A tryptophan, set among helices rich in alanine and arginine, marks the binding site on this putative repressor from Frankia. The starting design is a helical minibinder of 78 residues. All structures and outcomes here are computed, not measured, with changes in binding reflecting a model's assessment of each mutant's interface.

Target sequence: MSAQSWVPLLIGTALPARPFASGAGLVDLLATAGYAAGATRVGLSRLCADGSLERRRDGRQTSYRLGRQMAETVTSVGGRVESFGRSVGWDGSWTIVLASVPDELRSTRRRMKSALAYLGFGRLRETTWVAARACEDEVKDLVESLDLAGLVDVFVGRPSALADVDAILHRCWDLGSLTQRYSAFVARFAPLCTAVSRDALTGPDALLWWMRLTHDYRELVYRDPELPPEFLPADARALRERVVDTYATAHGGLDGRASAQVRHALGIDR

Starting binder: SNEELLFFMLDFFSSFFEFYEGSEEESEESREERASYKRRFREVKAKYAGFTEDDDPELYEPFREFVSLFDRIFEGDD

Computed backbone of the complex, before any changes:
Amino acid sequence: MSAQSWVPLLIGTALPARPFASGAGLVDLLATAGYAAGATRVGLSRLCADGSLERRRDGRQTSYRLGRQMAETVTSVGGRVESFGRSVGWDGSWTIVLASVPDELRSTRRRMKSALAYLGFGRLRETTWVAARACEDEVKDLVESLDLAGLVDVFVGRPSALADVDAILHRCWDLGSLTQRYSAFVARFAPLCTAVSRDALTGPDALLWWMRLTHDYRELVYRDPELPPEFLPADARALRERVVDTYATAHGGLDGRASAQVRHALGIDR
Amino acid sequence: SNEELLFFMLDFFSSFFEFYEGSEEESEESREERASYKRRFREVKAKYAGFTEDDDPELYEPFREFVSLFDRIFEGDD
């Protein structure tokens, strides 16, 4: 994992504010995670080049803040992380996207497929994507951001009585892979819950494990279709609950100290 | 000790998956490093083969899950 992949997470501890974070502070923090200063500086430069970060020079000091779009993305993922596994209940609505993107727009098609997967869509047919969620607003944002007007149609509905919902689920999503991802997360971070309960981590180790935990959980949630519990096999449902509980326990014991340490090191404490 | 087991599991898991994710192409060095992970896992599994809930109630389940996972990961290695 590259040094630059951590930067939005670290600066994002100050959201919703978008303060300028110390470049030297970012280098020092990522050195704790084992990244060379040069690798961190290359990563910061790349993030500035693609607009994810904005740079400000103040004499010899360089500082960075999240670009507006990146700040919105980090906020959106953060909100999804907070609600993951805590749904109030599904109203039975499916969102259906019919998309025919011509071969001349291969890059756009690839980005569309990734964005739909992020929103929890599975591919039912060659041009048909479905999500067991009410997510019209997110699809609208996707259509606008990828300039897909005229290439997609969006419907909200329910499978008819003729539908084999189990067949739809298995065609659209790999439930076995999902179960394995849940199991691996719990196995990896259950010992961390024990270490946290025993106050067994030093400051640098606590920060490192906070970073690993937070990153892995965000990646897990990012790739999760967020299927209603009634569509999950019983073992997957139980494992998803354990994923949420494992994260909450470990994060609850690490976050206050770790995020304050990050904000202090970055000079965004105030 | 029980703390040794706790920190072994934490460090082993992180180290192995950084190795695994960083290994895009198989090489003799990659195969040797995988074998080293398998050996270290087997040594810890053997050392704590008698580990029970009475030894440490908070570590027992995490240890069982750790063993179950890496047994599957290393399954088929001969």

Residues numbered above 180 belong to the target, and the rest to the binder. Each mutant is compared with the parent sequence, the best design so far.

## Glu65 to Ile

Glu65, on the binder's third helix, forms a salt bridge with the target's Arg242. What happens when Ile replaces it?

Prediction: The modelled interaction gets stronger, and this mutant becomes the parent sequence. Ile65 packs against Ala187, while the binder's Glu61 takes over the bridge to Arg242. The design probably gains a nonpolar contact without giving up the charge pairing.

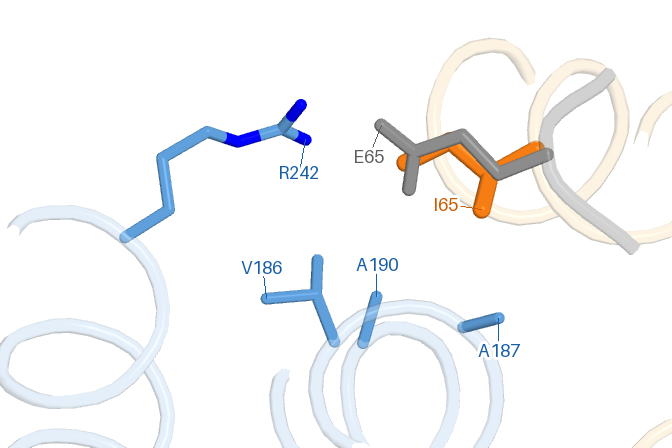
Glu65 to Ile, with the old side chain in gray, the new one in orange and the target's Val186, Ala187, Ala190 and Arg242 in blue. Dashes in these pictures mark polar contacts in a single prediction; the discussion ignores those that don't recur across predictions.

## Glu18 to Asp

On the first helix, Glu18 pairs with Arg212. Does shortening it to Asp matter?

Prediction: Computed binding is about the same, so the parent sequence stays. Asp18 has no steady target contact, suggesting that the bridge contributes little.

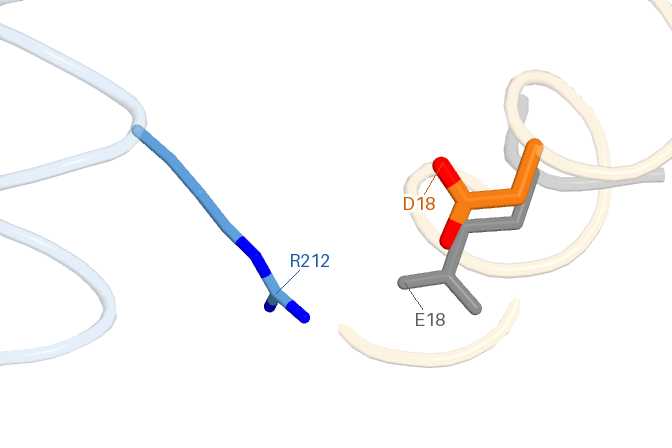
Glu18 to Asp, beside the target's Arg212.

## Pro62 to Leu

Pro62, in the third helix, rests against Ala190 and Pro191. How does the larger Leu fare?

Prediction: It underperforms in silico and is dropped. Leu62 keeps those contacts and reaches Thr194, but Met9 loses Pro191. Glu58 also rearranges, exchanging its backbone hydrogen bond to Thr194 for other contacts with that residue and losing its bond to Ser197. Proline's compact, rigid ring may hold this region in a better fit.

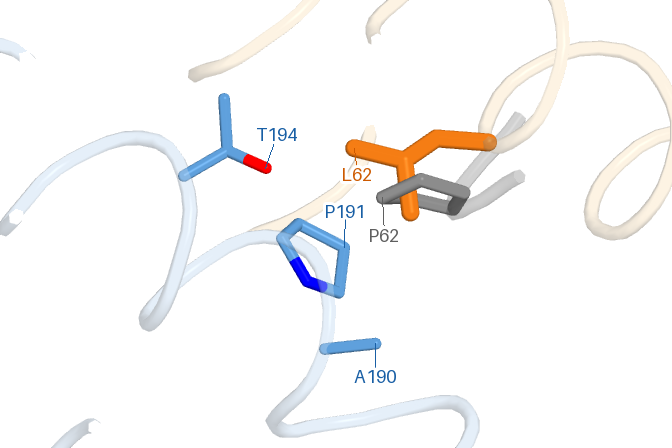
Pro62 to Leu, with the target's Ala190, Pro191 and Thr194.

## Ser1 to Gly

Ser1, at the binder's tip, makes no lasting contact with the target. What follows from changing it to Gly?

Prediction: The modelled interaction is essentially unchanged, and Ser stays. Gly1 is likewise away from the interface.

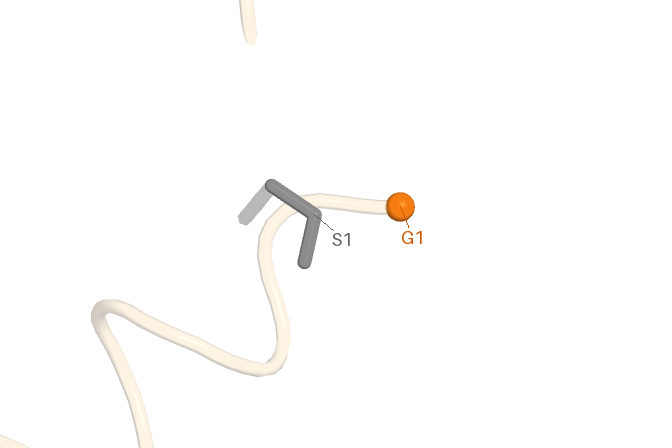
Ser1 to Gly, with the old binder overlaid on the new pose and no target residue near enough to draw.

## Phe7 to Leu

Phe7, on the first helix, touches Ala200 in a target loop. What is the effect of putting Leu here?

Prediction: Predicted affinity is lower, so Phe remains. Leu7 makes no steady target contact. Although also hydrophobic, it seems too short to span the gap to the loop.

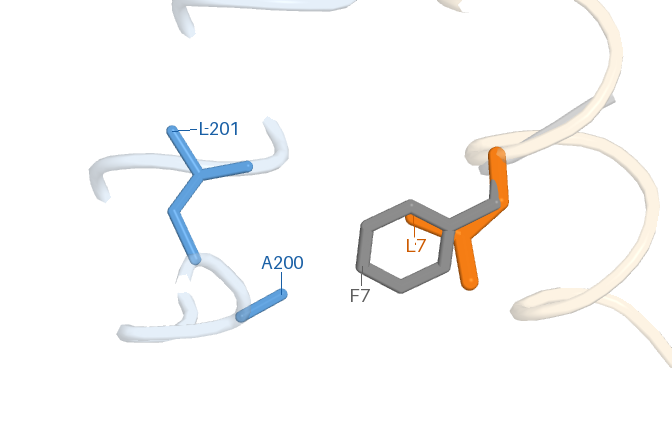
Phe7 to Leu, near the target's Ala200 and Leu201.

## Leu69 to Tyr

Leu69, on the third helix, packs against Ala187. How does the design respond to Tyr?

Prediction: The modelled interaction gets much stronger, and Tyr69 is carried forward. It covers Ser183 and Ala184 as well as Ala187, and the binder's Phe13 gains contact with Ala184. These small target side chains likely leave an open surface that a broad ring can lie against.

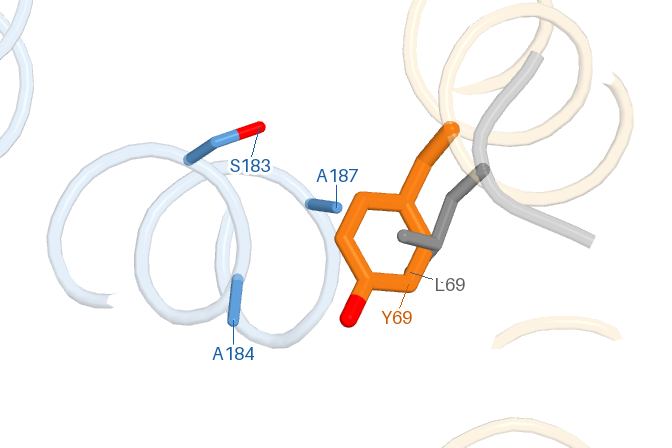
Leu69 to Tyr, with the target's Ser183, Ala184 and Ala187.

## Pro62 to Ala

Pro62 still sits against Ala190 and Pro191. What if the smaller Ala takes its place?

Prediction: The substitution is computed to be unfavorable, and Pro is retained. Ala62 touches the same residues, but Glu58 again loses its backbone hydrogen bond to Thr194, packing against it instead. Since larger and smaller replacements both do this, proline's influence on the backbone may matter more than its size.

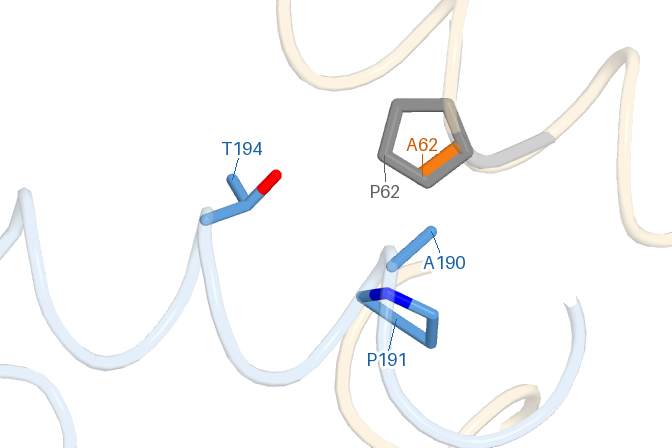
Pro62 to Ala, with the target's Ala190, Pro191 and Thr194.

## Glu21 to Gln

Glu21, on the first helix, has no steady partner on the target. Does removing its charge with Gln make a difference?

Prediction: The two designs perform alike in silico, and the parent sequence stands. Gln21 finds no partner either, which probably explains the tie.

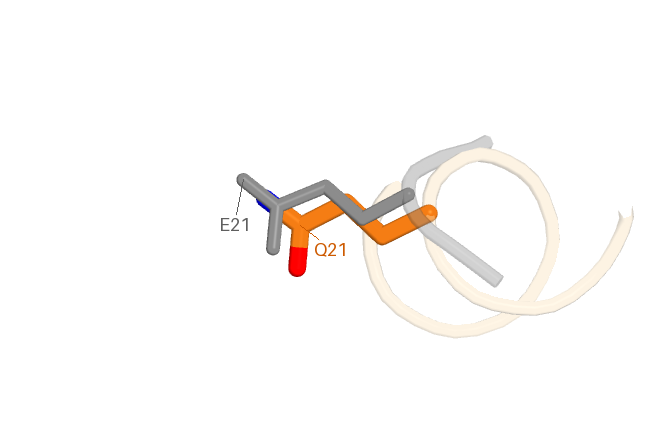
Glu21 to Gln, with no target residue close enough to be shown.

## Ile65 to Ser

Ile65 now packs against Val186 and Ala187. How does a small, polar Ser compare?

Prediction: The modelled interaction gets weaker, so Ile stays. Ser65 hydrogen-bonds to Arg242 but gives up the nonpolar packing. Elsewhere Leu59 gains contact with Thr194, while Leu6 loses it and Phe7 loses Leu201. As with Glu, a polar link to Arg242 seems worth less here than covering the target helix.

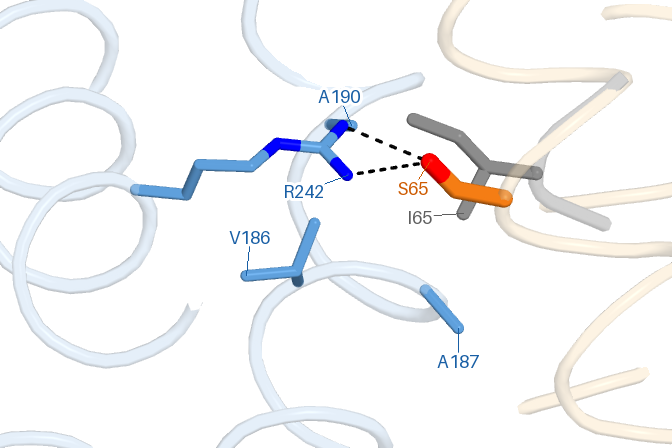
Ile65 to Ser, among the target's Val186, Ala187, Ala190 and Arg242.

## Phe13 to Asn

Phe13, on the first helix, lies against Ala184, Ala187 and Arg188. What comes of exchanging its ring for the amide of Asn?

Prediction: This mutant outperforms the parent sequence in silico and replaces it. Asn13 hydrogen-bonds to the backbone of Ala187 and Arg188 and still packs against Arg188. Phe17 gains contact with Arg188 and Ser14 with Trp209, although Phe7 loses Leu201 and Glu21 nears the like-charged Asp216. The backbone bonds, along with the neighbors' new packing, plausibly outweigh the lost ring.

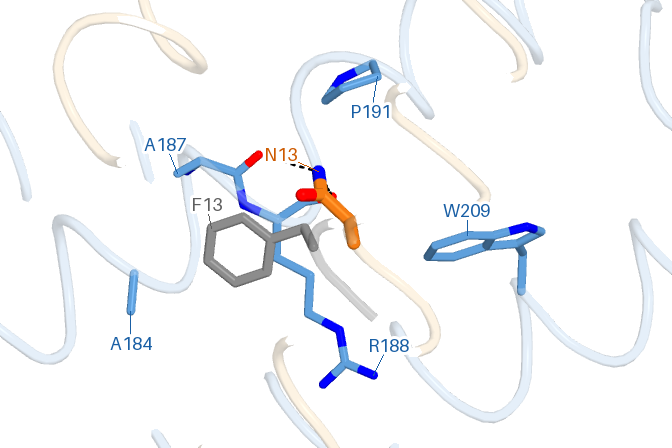
Phe13 to Asn, with the target's Ala184, Ala187, Arg188, Pro191 and Trp209.

## Ile65 to Leu

Ile65 at this stage contacts Val186, Ala187 and Arg242. What does its isomer Leu do?

Prediction: Leu lowers the predicted affinity and is not kept. It only grazes those residues and Ala190, though Ser14 gains a hydrogen bond to Arg212. Hydrophobicity alone appears insufficient: Ile branches closer to the backbone, which may fit this patch more snugly.

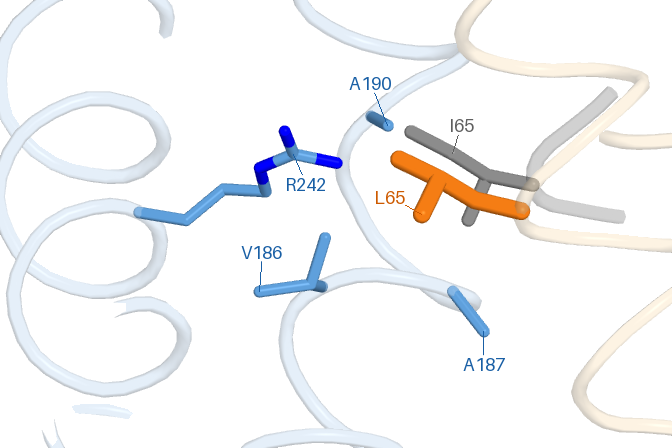
Ile65 to Leu, among the target's Val186, Ala187, Ala190 and Arg242.

## Glu58 to Val

Glu58, on the third helix, has a backbone hydrogen bond with Thr194 and a salt bridge with Arg198. What happens with Val?

Prediction: Computed binding hardly moves, and Glu is kept. Val58 preserves the backbone bond and packs against Thr194, which may offset the lost bridge.

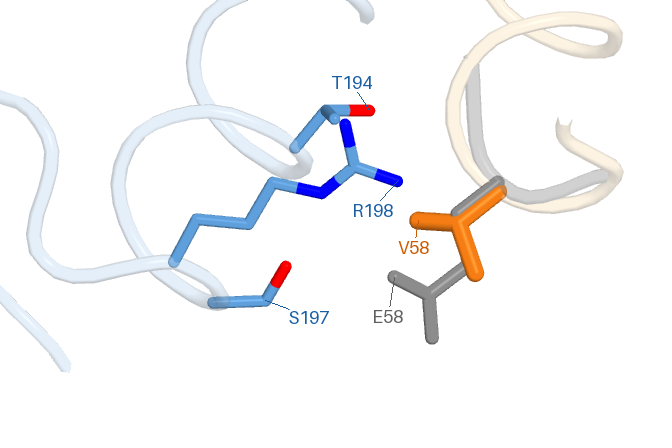
Glu58 to Val, near the target's Thr194, Ser197 and Arg198.

## Glu18 to Asp, with Tyr69 and Asn13

Glu18 still pairs with Arg212. How does Asp behave in the current parent sequence?

Prediction: The substitution is again computed to be neutral and is not adopted. This time Asp18 bridges to Arg188. With either arginine or neither giving similar results, the pairing seems dispensable.

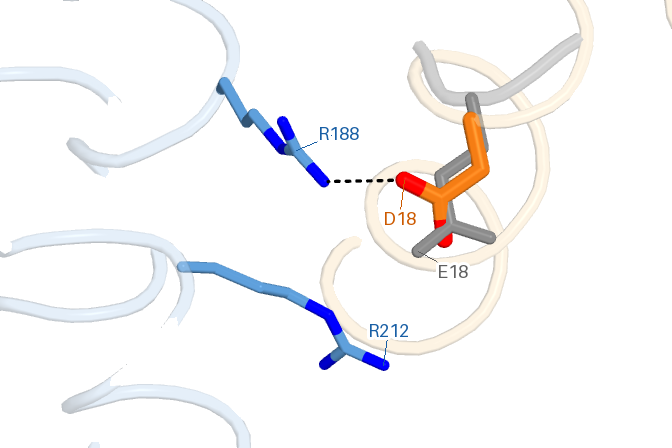
Glu18 to Asp, with the target's Arg188 and Arg212.

## Leu10 to Trp

Leu10, on the first helix, nestles against Pro191, Leu192 and Trp209. What results from a bulkier Trp?

Prediction: The modelled interaction gets far weaker, and Leu stays. Trp10 keeps Trp209 but leaves Pro191 and Leu192 for Leu201 and Asp205. Leu6 loses Ala195 and Phe7 loses Ala200, and new polar links from Ser14 to Arg212 and Glu18 to Arg188 do not compensate. The ring is probably too large for the hollow that Leu fills.

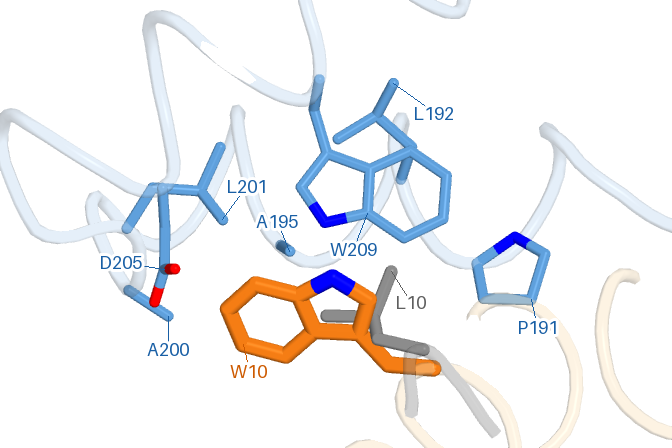
Leu10 to Trp, with the target's Pro191, Leu192, Ala195, Ala200, Leu201, Asp205 and Trp209.

## What the predictions favor

The best design combines Glu65 to Ile, Leu69 to Tyr and Phe13 to Asn, and its predicted affinity is far higher than that of the starting binder.

Final binder: SNEELLFFMLDFNSSFFEFYEGSEEESEESREERASYKRRFREVKAKYAGFTEDDDPELYEPFRIFVSYFDRIFEGDD

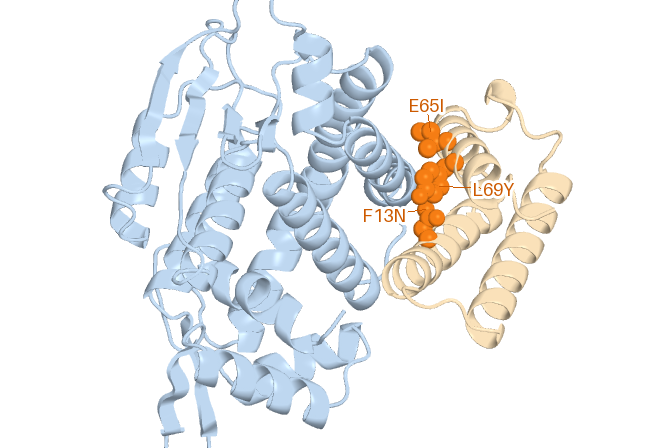
The final complex, with the target in pale blue, the binder in pale orange and the substituted side chains as orange spheres.

On the binder's first helix, the predictions favor Leu10 against the target's Pro191, Leu192 and Trp209, a ring at position 7 that reaches Ala200, and a small amide at 13 bonded to the target backbone. On the third helix, they favor rigid Pro62 against Ala190 and Pro191, Ile65 over Val186 and Ala187, and a broad aromatic at 69 across Ser183, Ala184 and Ala187.

The salt bridges from positions 18 and 58 appear negotiable, and the substitutions at 1 and 21 make little computed difference. The models argue against crowding position 10, shortening 7, replacing Pro62 with Leu or Ala, and putting a polar or loosely fitting side chain at 65.